Interviewer: What surface does this minibinder cover on its target, the head tail connector?

The target sequence: MEVSKVSDITADSVSEYLRLDEVSEEEKNTLTMLISVATSFIKSYTGLDDDGVDKYHEFVIVVLILCQDMWDNRTMYVDSKDLNNTVQSILAMHSINLL

The starting binder: SLESAFRRAVEVFRAAGVPGVRPVDRGGPGIVIPLPTKKEIKSVIKALEKEIKEADPSDKDYLKLLRFLLTLFRNMLEALDKAEQ

Modelled complex:
């Protein structure tokens, strides 16, 4: 995995994970927005700040999984019930509070 | 209740002109939001700010949800603005 912490994830990182060949500027903006959404969910779910999220390299894959889900469905969610089981497990291991 | 808070939040999105916001399919608390344009993000922020100001302060679940959504949409806008620079 090329990036080691959440703050290093870029639209290019997500595009590579999604195996997109050519990405327009509009699509790069969408991917950038999705990274922000995924990061916000992790922070809300775990109670960690940006530094706390960056401590755990496994949050990188969580961001990528969330971005893939939102990209594939062209939607975003505000509800943890629809999260991938792997995502839920990783978030639960590092959470200092639960919403 | 949290379920009623999500239902009320749907109406805030509709007032902001974001069509297609809906409750999650399997029931329970949650909403599904179509990926918004930058224009829609700005409109949602404005509607959320207004609703937070006007809502009954005793509606703690609702206000908590609105503040979470406001932070989320502000972060999206900031990320888009930074990427365009």
């Amino acid at each position: 995995m090329e990036v080691s912490k959440v703050s290093d994830i870029t639209a290019d990182s997500v595009s590579e994970y999604l195996r997109l060949d050519e990405v327009s500027e509009e699509e790069k903006n969408t991917l950038t927005m999705l990274i922000s959404v995924a990061t916000s969910f992790i922070k809300s779910y775990t109670g960690l700040d940006d530094d706390g999220v960056d401590k755990y390299h496994e949050f990188v894959i969580v961001v990528l999984i969330l971005c893939q889900d939102m990209w594939d469905n062209r939607t975003m969610y505000v509800d943890s019930k629809d999260l991938n089981n792997t995502v839920q497990s990783i978030l639960a291991m590092h959470s200092i509070n639960l919403l | 209740s949290l379920e009623s808070a999500f239902r009320r939040a749907v109406e805030v999105f509709r007032a902001a002109g974001v069509p297609g916001v809906r409750p999650v399919d399997r029931g329970g608390p949650g909403i599904v939001i179509p990926l918004p344009t930058k224009k829609e993000i700005k409109s949602v922020i404005k509607a959320l700010e207004k609703e937070i100001k006007e809502a009954d302060p005793s509606d703690k679940d609702y206000l908590k949800l609105l503040r979470f959504l406001l932070t989320l949409f502000r972060n999206m806008l900031e990320a888009l603005d930074k990427a365009e620079q």

Designer: It covers a strand and the helix beside it. Binder residues 31 to 33 pair with the target strand around Met76 and Val78, while the binder's third helix lies along target Met33, Val37 and Ser40. Every structure and effect on binding here is computed, not measured.

Interviewer: Would Leu2→Glu + Ile31→Met hurt how the binder sticks?

Designer: No, it should help, and both substitutions carry forward. Position 2, in the first helix, has no stable target contact with either side chain. On the strand, Met31 keeps isoleucine's backbone hydrogen bond and packing with target Val78. These contacts don't explain the gain.

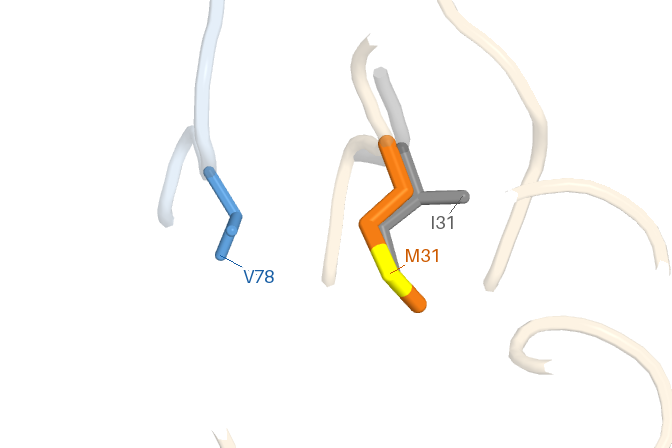
Ile31→Met beside target Val78, with the old side chain gray, the new one orange and the target blue. Throughout, dashed lines are the polar contacts of just the one model drawn; some don't hold up in repeat predictions, and the text doesn't count them.

Interviewer: Estimate whether Leu35→Pro + Phe68→Tyr improves, impairs or maintains binding.

Designer: It likely impairs it greatly, and the variant cannot be placed reliably. Binder Leu35, in a loop, touches target Leu34 and hydrogen-bonds to the backbone of target Arg74. Proline lacks a backbone NH, which could break that pairing. But third-helix Phe68, against target Ser44 and Val78, changes too.

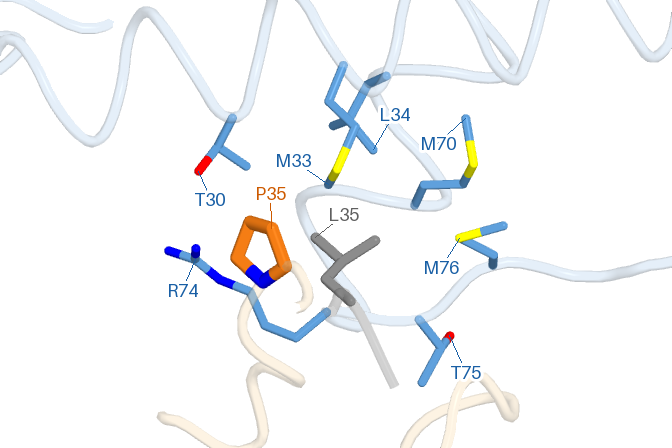
Leu35→Pro, overlaid on the earlier pose, near target Leu34 and Arg74.

Interviewer: Does Leu69→Phe + Phe73→Val leave binding intact?

Designer: No, predicted binding is far worse, with no dependable pose. These third-helix residues normally meet target Val78 and Met76, respectively. Enlarging one and shrinking the other may spoil the fit, even though both stay hydrophobic.

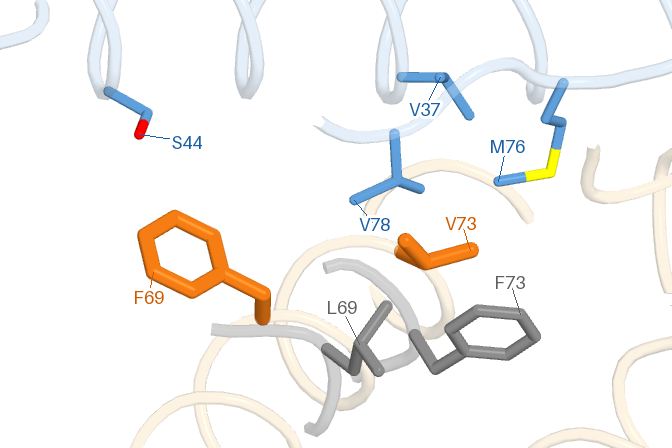
Leu69→Phe + Phe73→Val, overlaid on the earlier pose, near target Met76 and Val78.

Interviewer: Would Leu35→Phe + Ala79→Ser hurt?

Designer: Yes, it's predicted to hurt badly. Phe35 reaches target Thr30 and Met70 but loses the backbone bond to Arg74, perhaps because its ring displaces the loop. Third-helix Ser79 gains a hydrogen bond to target Ser36 without rescuing the variant.

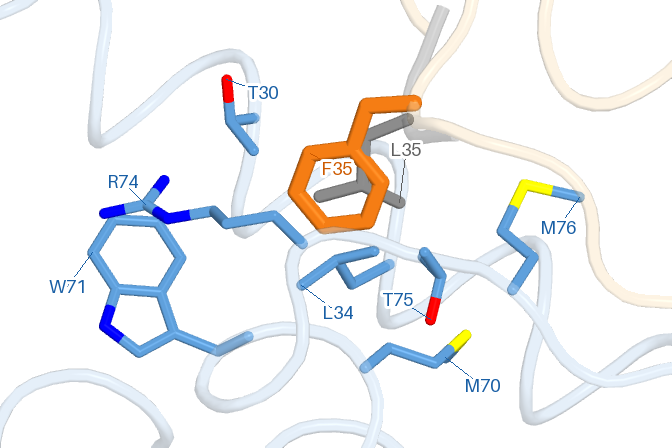
Leu35→Phe among target Thr30, Leu34, Met70 and Arg74.

Interviewer: What is your estimate for Pro36→Phe + Leu65→Phe?

Designer: Likely a large loss, with the binder's placement uncertain. Loop residue Pro36 rests on target Met33 and Met76, while third-helix Leu65 only grazes target Val78. Proline's rigidity may shape the loop, or either new ring may be too bulky.

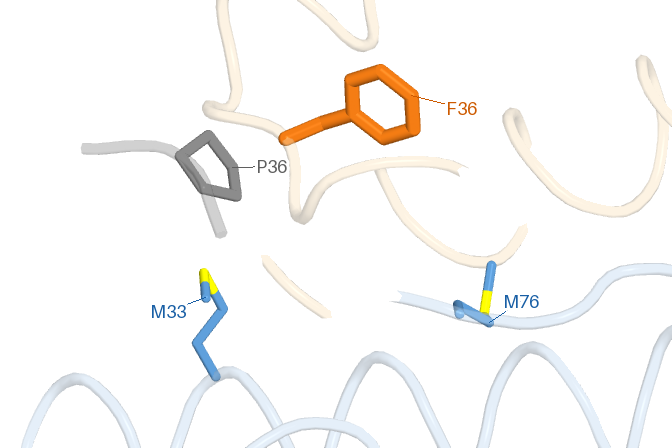
Pro36→Phe beside target Met33 and Met76.

Interviewer: Does Phe13→Met + Leu35→Ile + Thr71→Asn preserve binding?

Designer: No, it's expected to weaken it. Ile35 keeps the backbone bond to target Arg74 but trades contact with target Met76 for Thr30, so branching near the backbone may fit less well. Binder helix positions 13 and 71 make no lasting target contact before or after, though they could affect the fold.

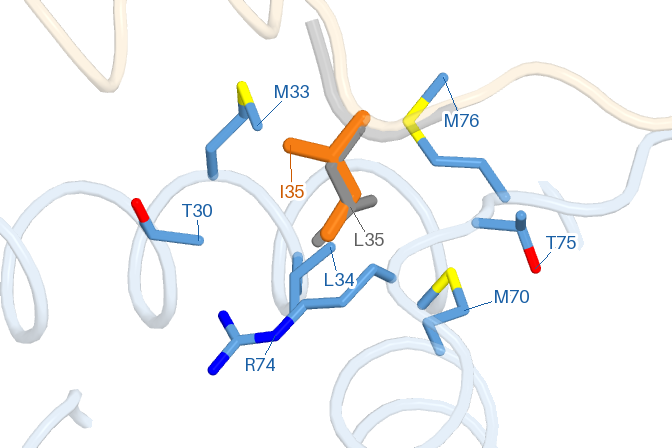
Leu35→Ile among target Thr30, Leu34, Arg74 and Met76.

Interviewer: Would Pro34→Thr + Leu80→Gln weaken binding?

Designer: Yes, the predicted drop is large. Binder strand position 34 skims target Arg74 and Thr75 either way. Third-helix Gln80 keeps target Met33 but loses Asn29, and binder Leu35 and Leu72 lose some packing. A looser strand or a polar group against methionine could be responsible.

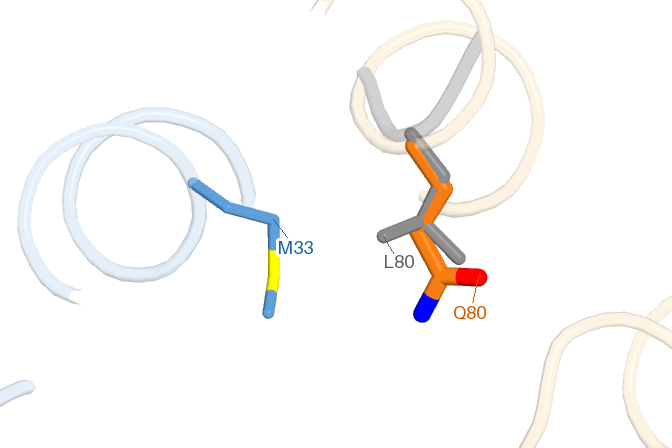
Leu80→Gln beside target Met33, with the old binder overlaid on the new pose.

Interviewer: Does Arg22→Lys + Leu72→Val improve, impair or maintain binding?

Designer: It likely maintains it, and the best design so far stays unchanged. Binder loop position 22 has no consistent target contact either way. Third-helix Leu72 sits against target Val37 and Met76, whereas valine only brushes the target helix, so leucine's full reach seems dispensable.

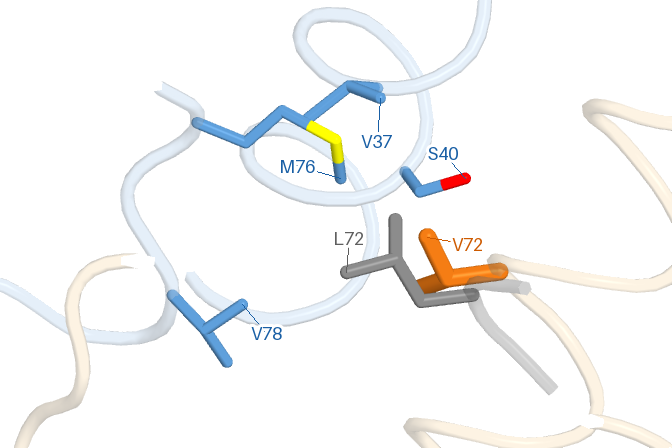
Leu72→Val near target Val37, Ser40 and Met76.

Interviewer: Does Arg26→Asn + Gly27→Lys leave binding intact?

Designer: Yes, and it should improve it, so both are kept. This binder loop gives up Arg26's salt bridge to target Asp82, and Lys27 lightly touches target Asp79 and Lys81. Meanwhile, target Ser80 gains backbone hydrogen bonding with binder Pro29 and packing from binder Phe6. Extending the strand pairing plausibly outweighs the lost salt bridge.

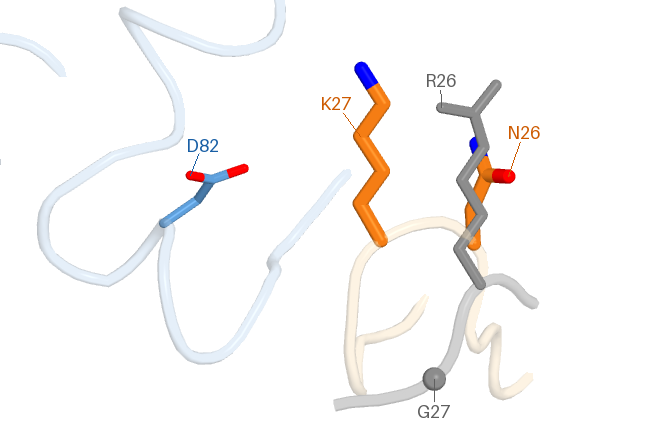
Arg26→Asn + Gly27→Lys near target Asp82.

Interviewer: Would Phe6→Trp + Ile33→Val hurt?

Designer: Yes, it's predicted to hurt a lot. First-helix Phe6 covers target Val78, Asp79 and Ser80. Tryptophan misses Ser80, and binder Pro29 loses its bonding there too. Strand residue Val33 keeps isoleucine's backbone bond and packing with target Met76. The loss around Ser80 may be the cause, but neither substitution is isolated.

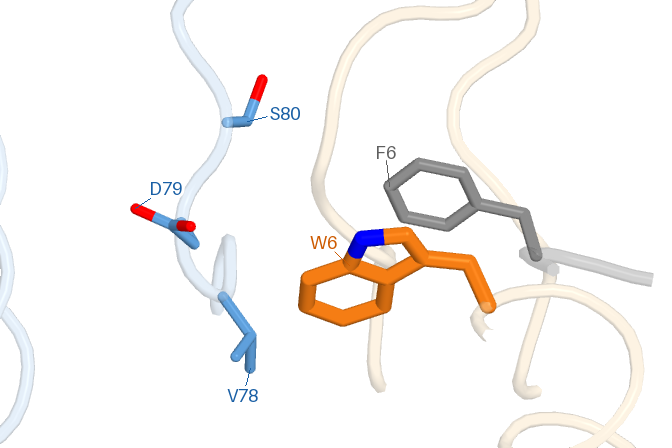
Phe6→Trp beside target Val78, Asp79 and Ser80.

Interviewer: How would you call Ile33→Leu + Lys64→Met?

Designer: It likely impairs binding severely. Leu33 still pairs with and touches target Met76, but Met64 gives up lysine's contact with target Leu83. Binder Phe6 and Pro29 again lose target Ser80, suggesting that modest changes in shape can disturb distant contacts.

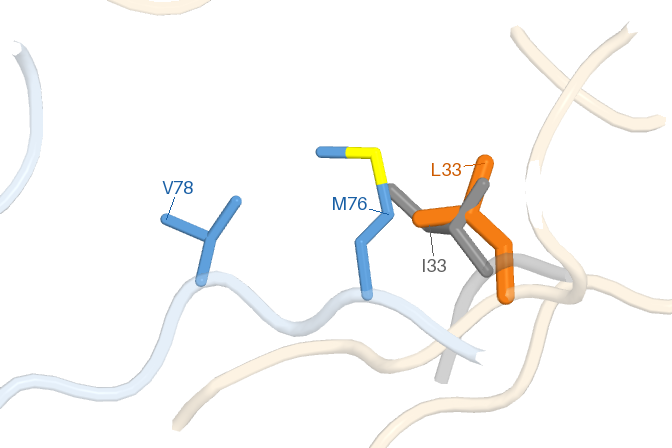
Ile33→Leu beside target Met76 and Val78.

Interviewer: Does binding hold with Glu2→Leu + Leu35→Pro?

Designer: No, modelled binding falls sharply. Binder Glu2 by now touches target Ser80, and leucine doesn't. Pro35 retains only packing with target Arg74, losing the backbone bond and the contacts with Met33, Leu34 and Thr75, and the binder shifts. That fits a need for both leucine's shape and its backbone NH at position 35.

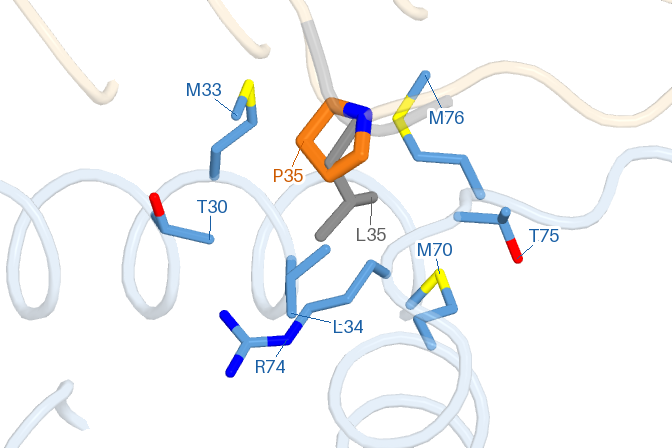
Leu35→Pro among target Met33, Leu34, Arg74 and Thr75.

Interviewer: Would Phe68→Tyr + Ala79→Lys loosen the binder's hold?

Designer: Yes, a large loss is expected. Phe68 lies against target Phe41 and Leu83, whereas tyrosine meets Ser40 and Val78. Its hydroxyl may suit the original hydrophobic spot poorly. Lys79 presses on target Thr32, which alanine only grazes, and binder Phe6 and Pro29 let go of target Ser80.

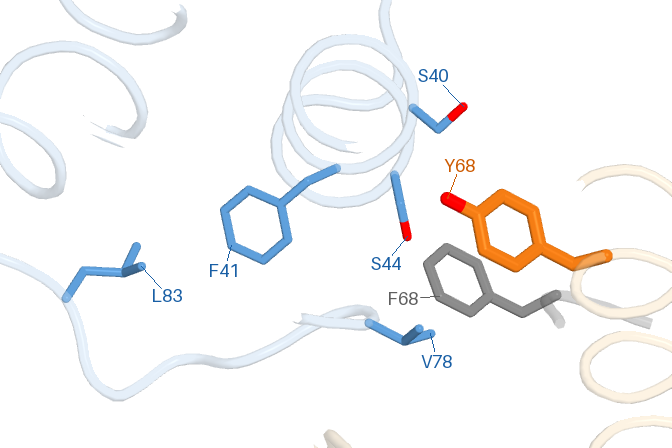
Phe68→Tyr among target Ser40, Phe41, Val78 and Leu83.

Interviewer: Estimate the effect of Phe6→Val + Gly28→Ala.

Designer: Likely much weaker binding. Valine loses Phe6's contacts along the target strand, presumably because it is too short. Loop residue Ala28 newly touches target Lys81, but binder Pro29 loses its bonding to target Ser80. Glycine's flexibility may help the loop make that pairing.

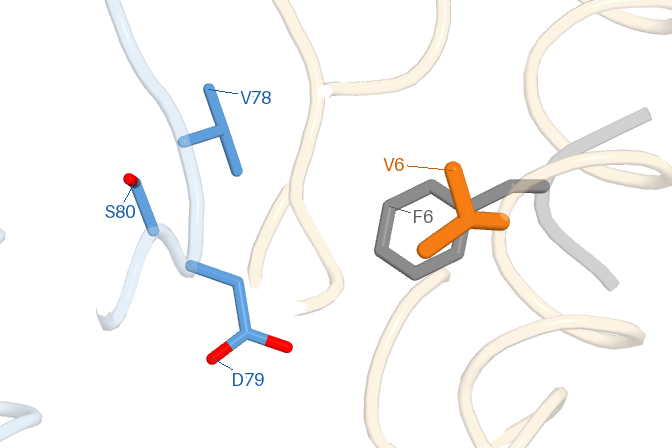
Phe6→Val beside target Val78, Asp79 and Ser80.

Interviewer: Does Pro23→Tyr + Asp25→Pro + Asn26→Arg leave binding intact?

Designer: Yes, and it's predicted to improve it, making this the best design so far. None of these loop positions engages the target beforehand. Now the restored Arg26 lies against target Tyr77 and forms a backbone hydrogen bond to it, and binder Val24 bonds there too. Pro25 grazes the same tyrosine, while binder Tyr23 makes no stable contact. Moving the proline may reshape the loop, though no single substitution can take the credit.

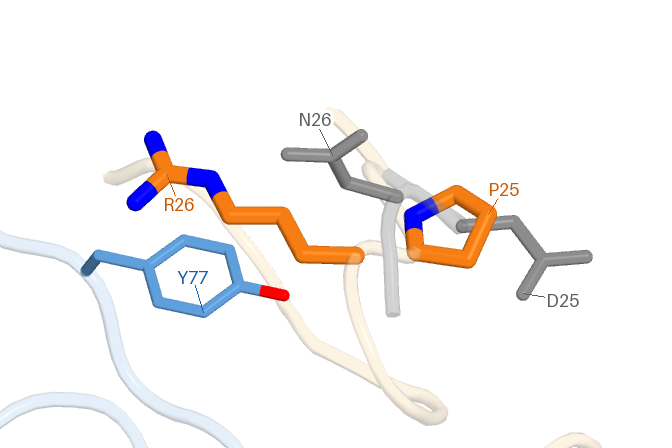
Asp25→Pro + Asn26→Arg beside target Tyr77.

Interviewer: Would Leu72→Lys + Glu84→Asp hurt?

Designer: Yes, computed binding is far worse. Lys72 leaves target Val37 for Met76 and Val78, and Asp84, at the end of the same helix, loses a faint contact with target Asn29. Binder Phe68 also loses target Phe41. Since valine is tolerated at 72, putting a charge among hydrophobic side chains is a plausible cause.

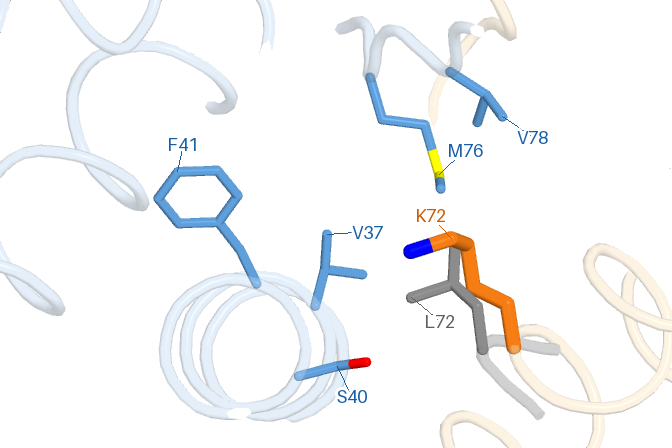
Leu72→Lys among target Val37, Met76 and Val78.

Interviewer: Which design is best overall?

Designer: The one carrying Leu2→Glu + Pro23→Tyr + Asp25→Pro + Gly27→Lys + Ile31→Met, with position 26 back to arginine. Its predicted binding is far better than the start's, and its interface is modelled with confidence.

Its sequence: SEESAFRRAVEVFRAAGVPGVRYVPRKGPGMVIPLPTKKEIKSVIKALEKEIKEADPSDKDYLKLLRFLLTLFRNMLEALDKAEQ

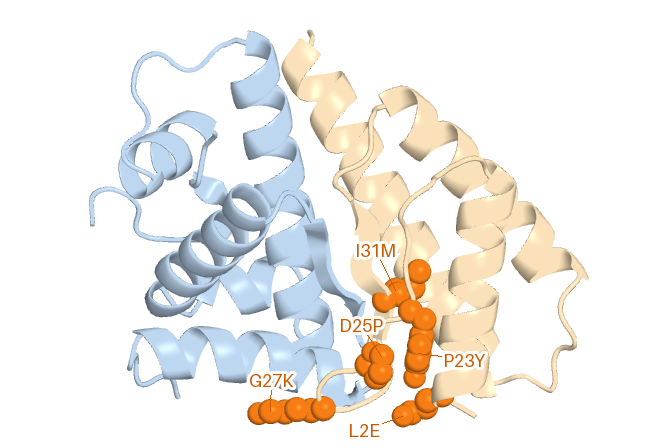
The final complex, with the target pale blue, the binder pale orange and side chains that differ from the start as orange spheres.

Interviewer: What does this target want from a binder?

Designer: The predictions favor backbone pairing along the target strand and its flanks: binder positions 35, 33, 31 and 29 with target Arg74, Met76, Val78 and Ser80, respectively. They also favor a loop that brings binder Val24 and Arg26 to target Tyr77, while the salt bridge to target Asp82 appears optional.

Around that pairing, they favor closely fitting hydrophobic side chains: binder Phe6 over target Val78 to Ser80, Ile33 on target Met76, Leu35 and Pro36 by target Met33, and Phe68 against target Phe41 and Leu83. Binder Leu69 and Leu80 extend that nonpolar face, with leucine or valine at 72.

They disfavor replacing binder Leu35, resizing Phe6, adding bulk at 36 or 69, and introducing polarity or charge at 68, 72 or 80. Because every variant combines substitutions, each of these preferences remains an inference.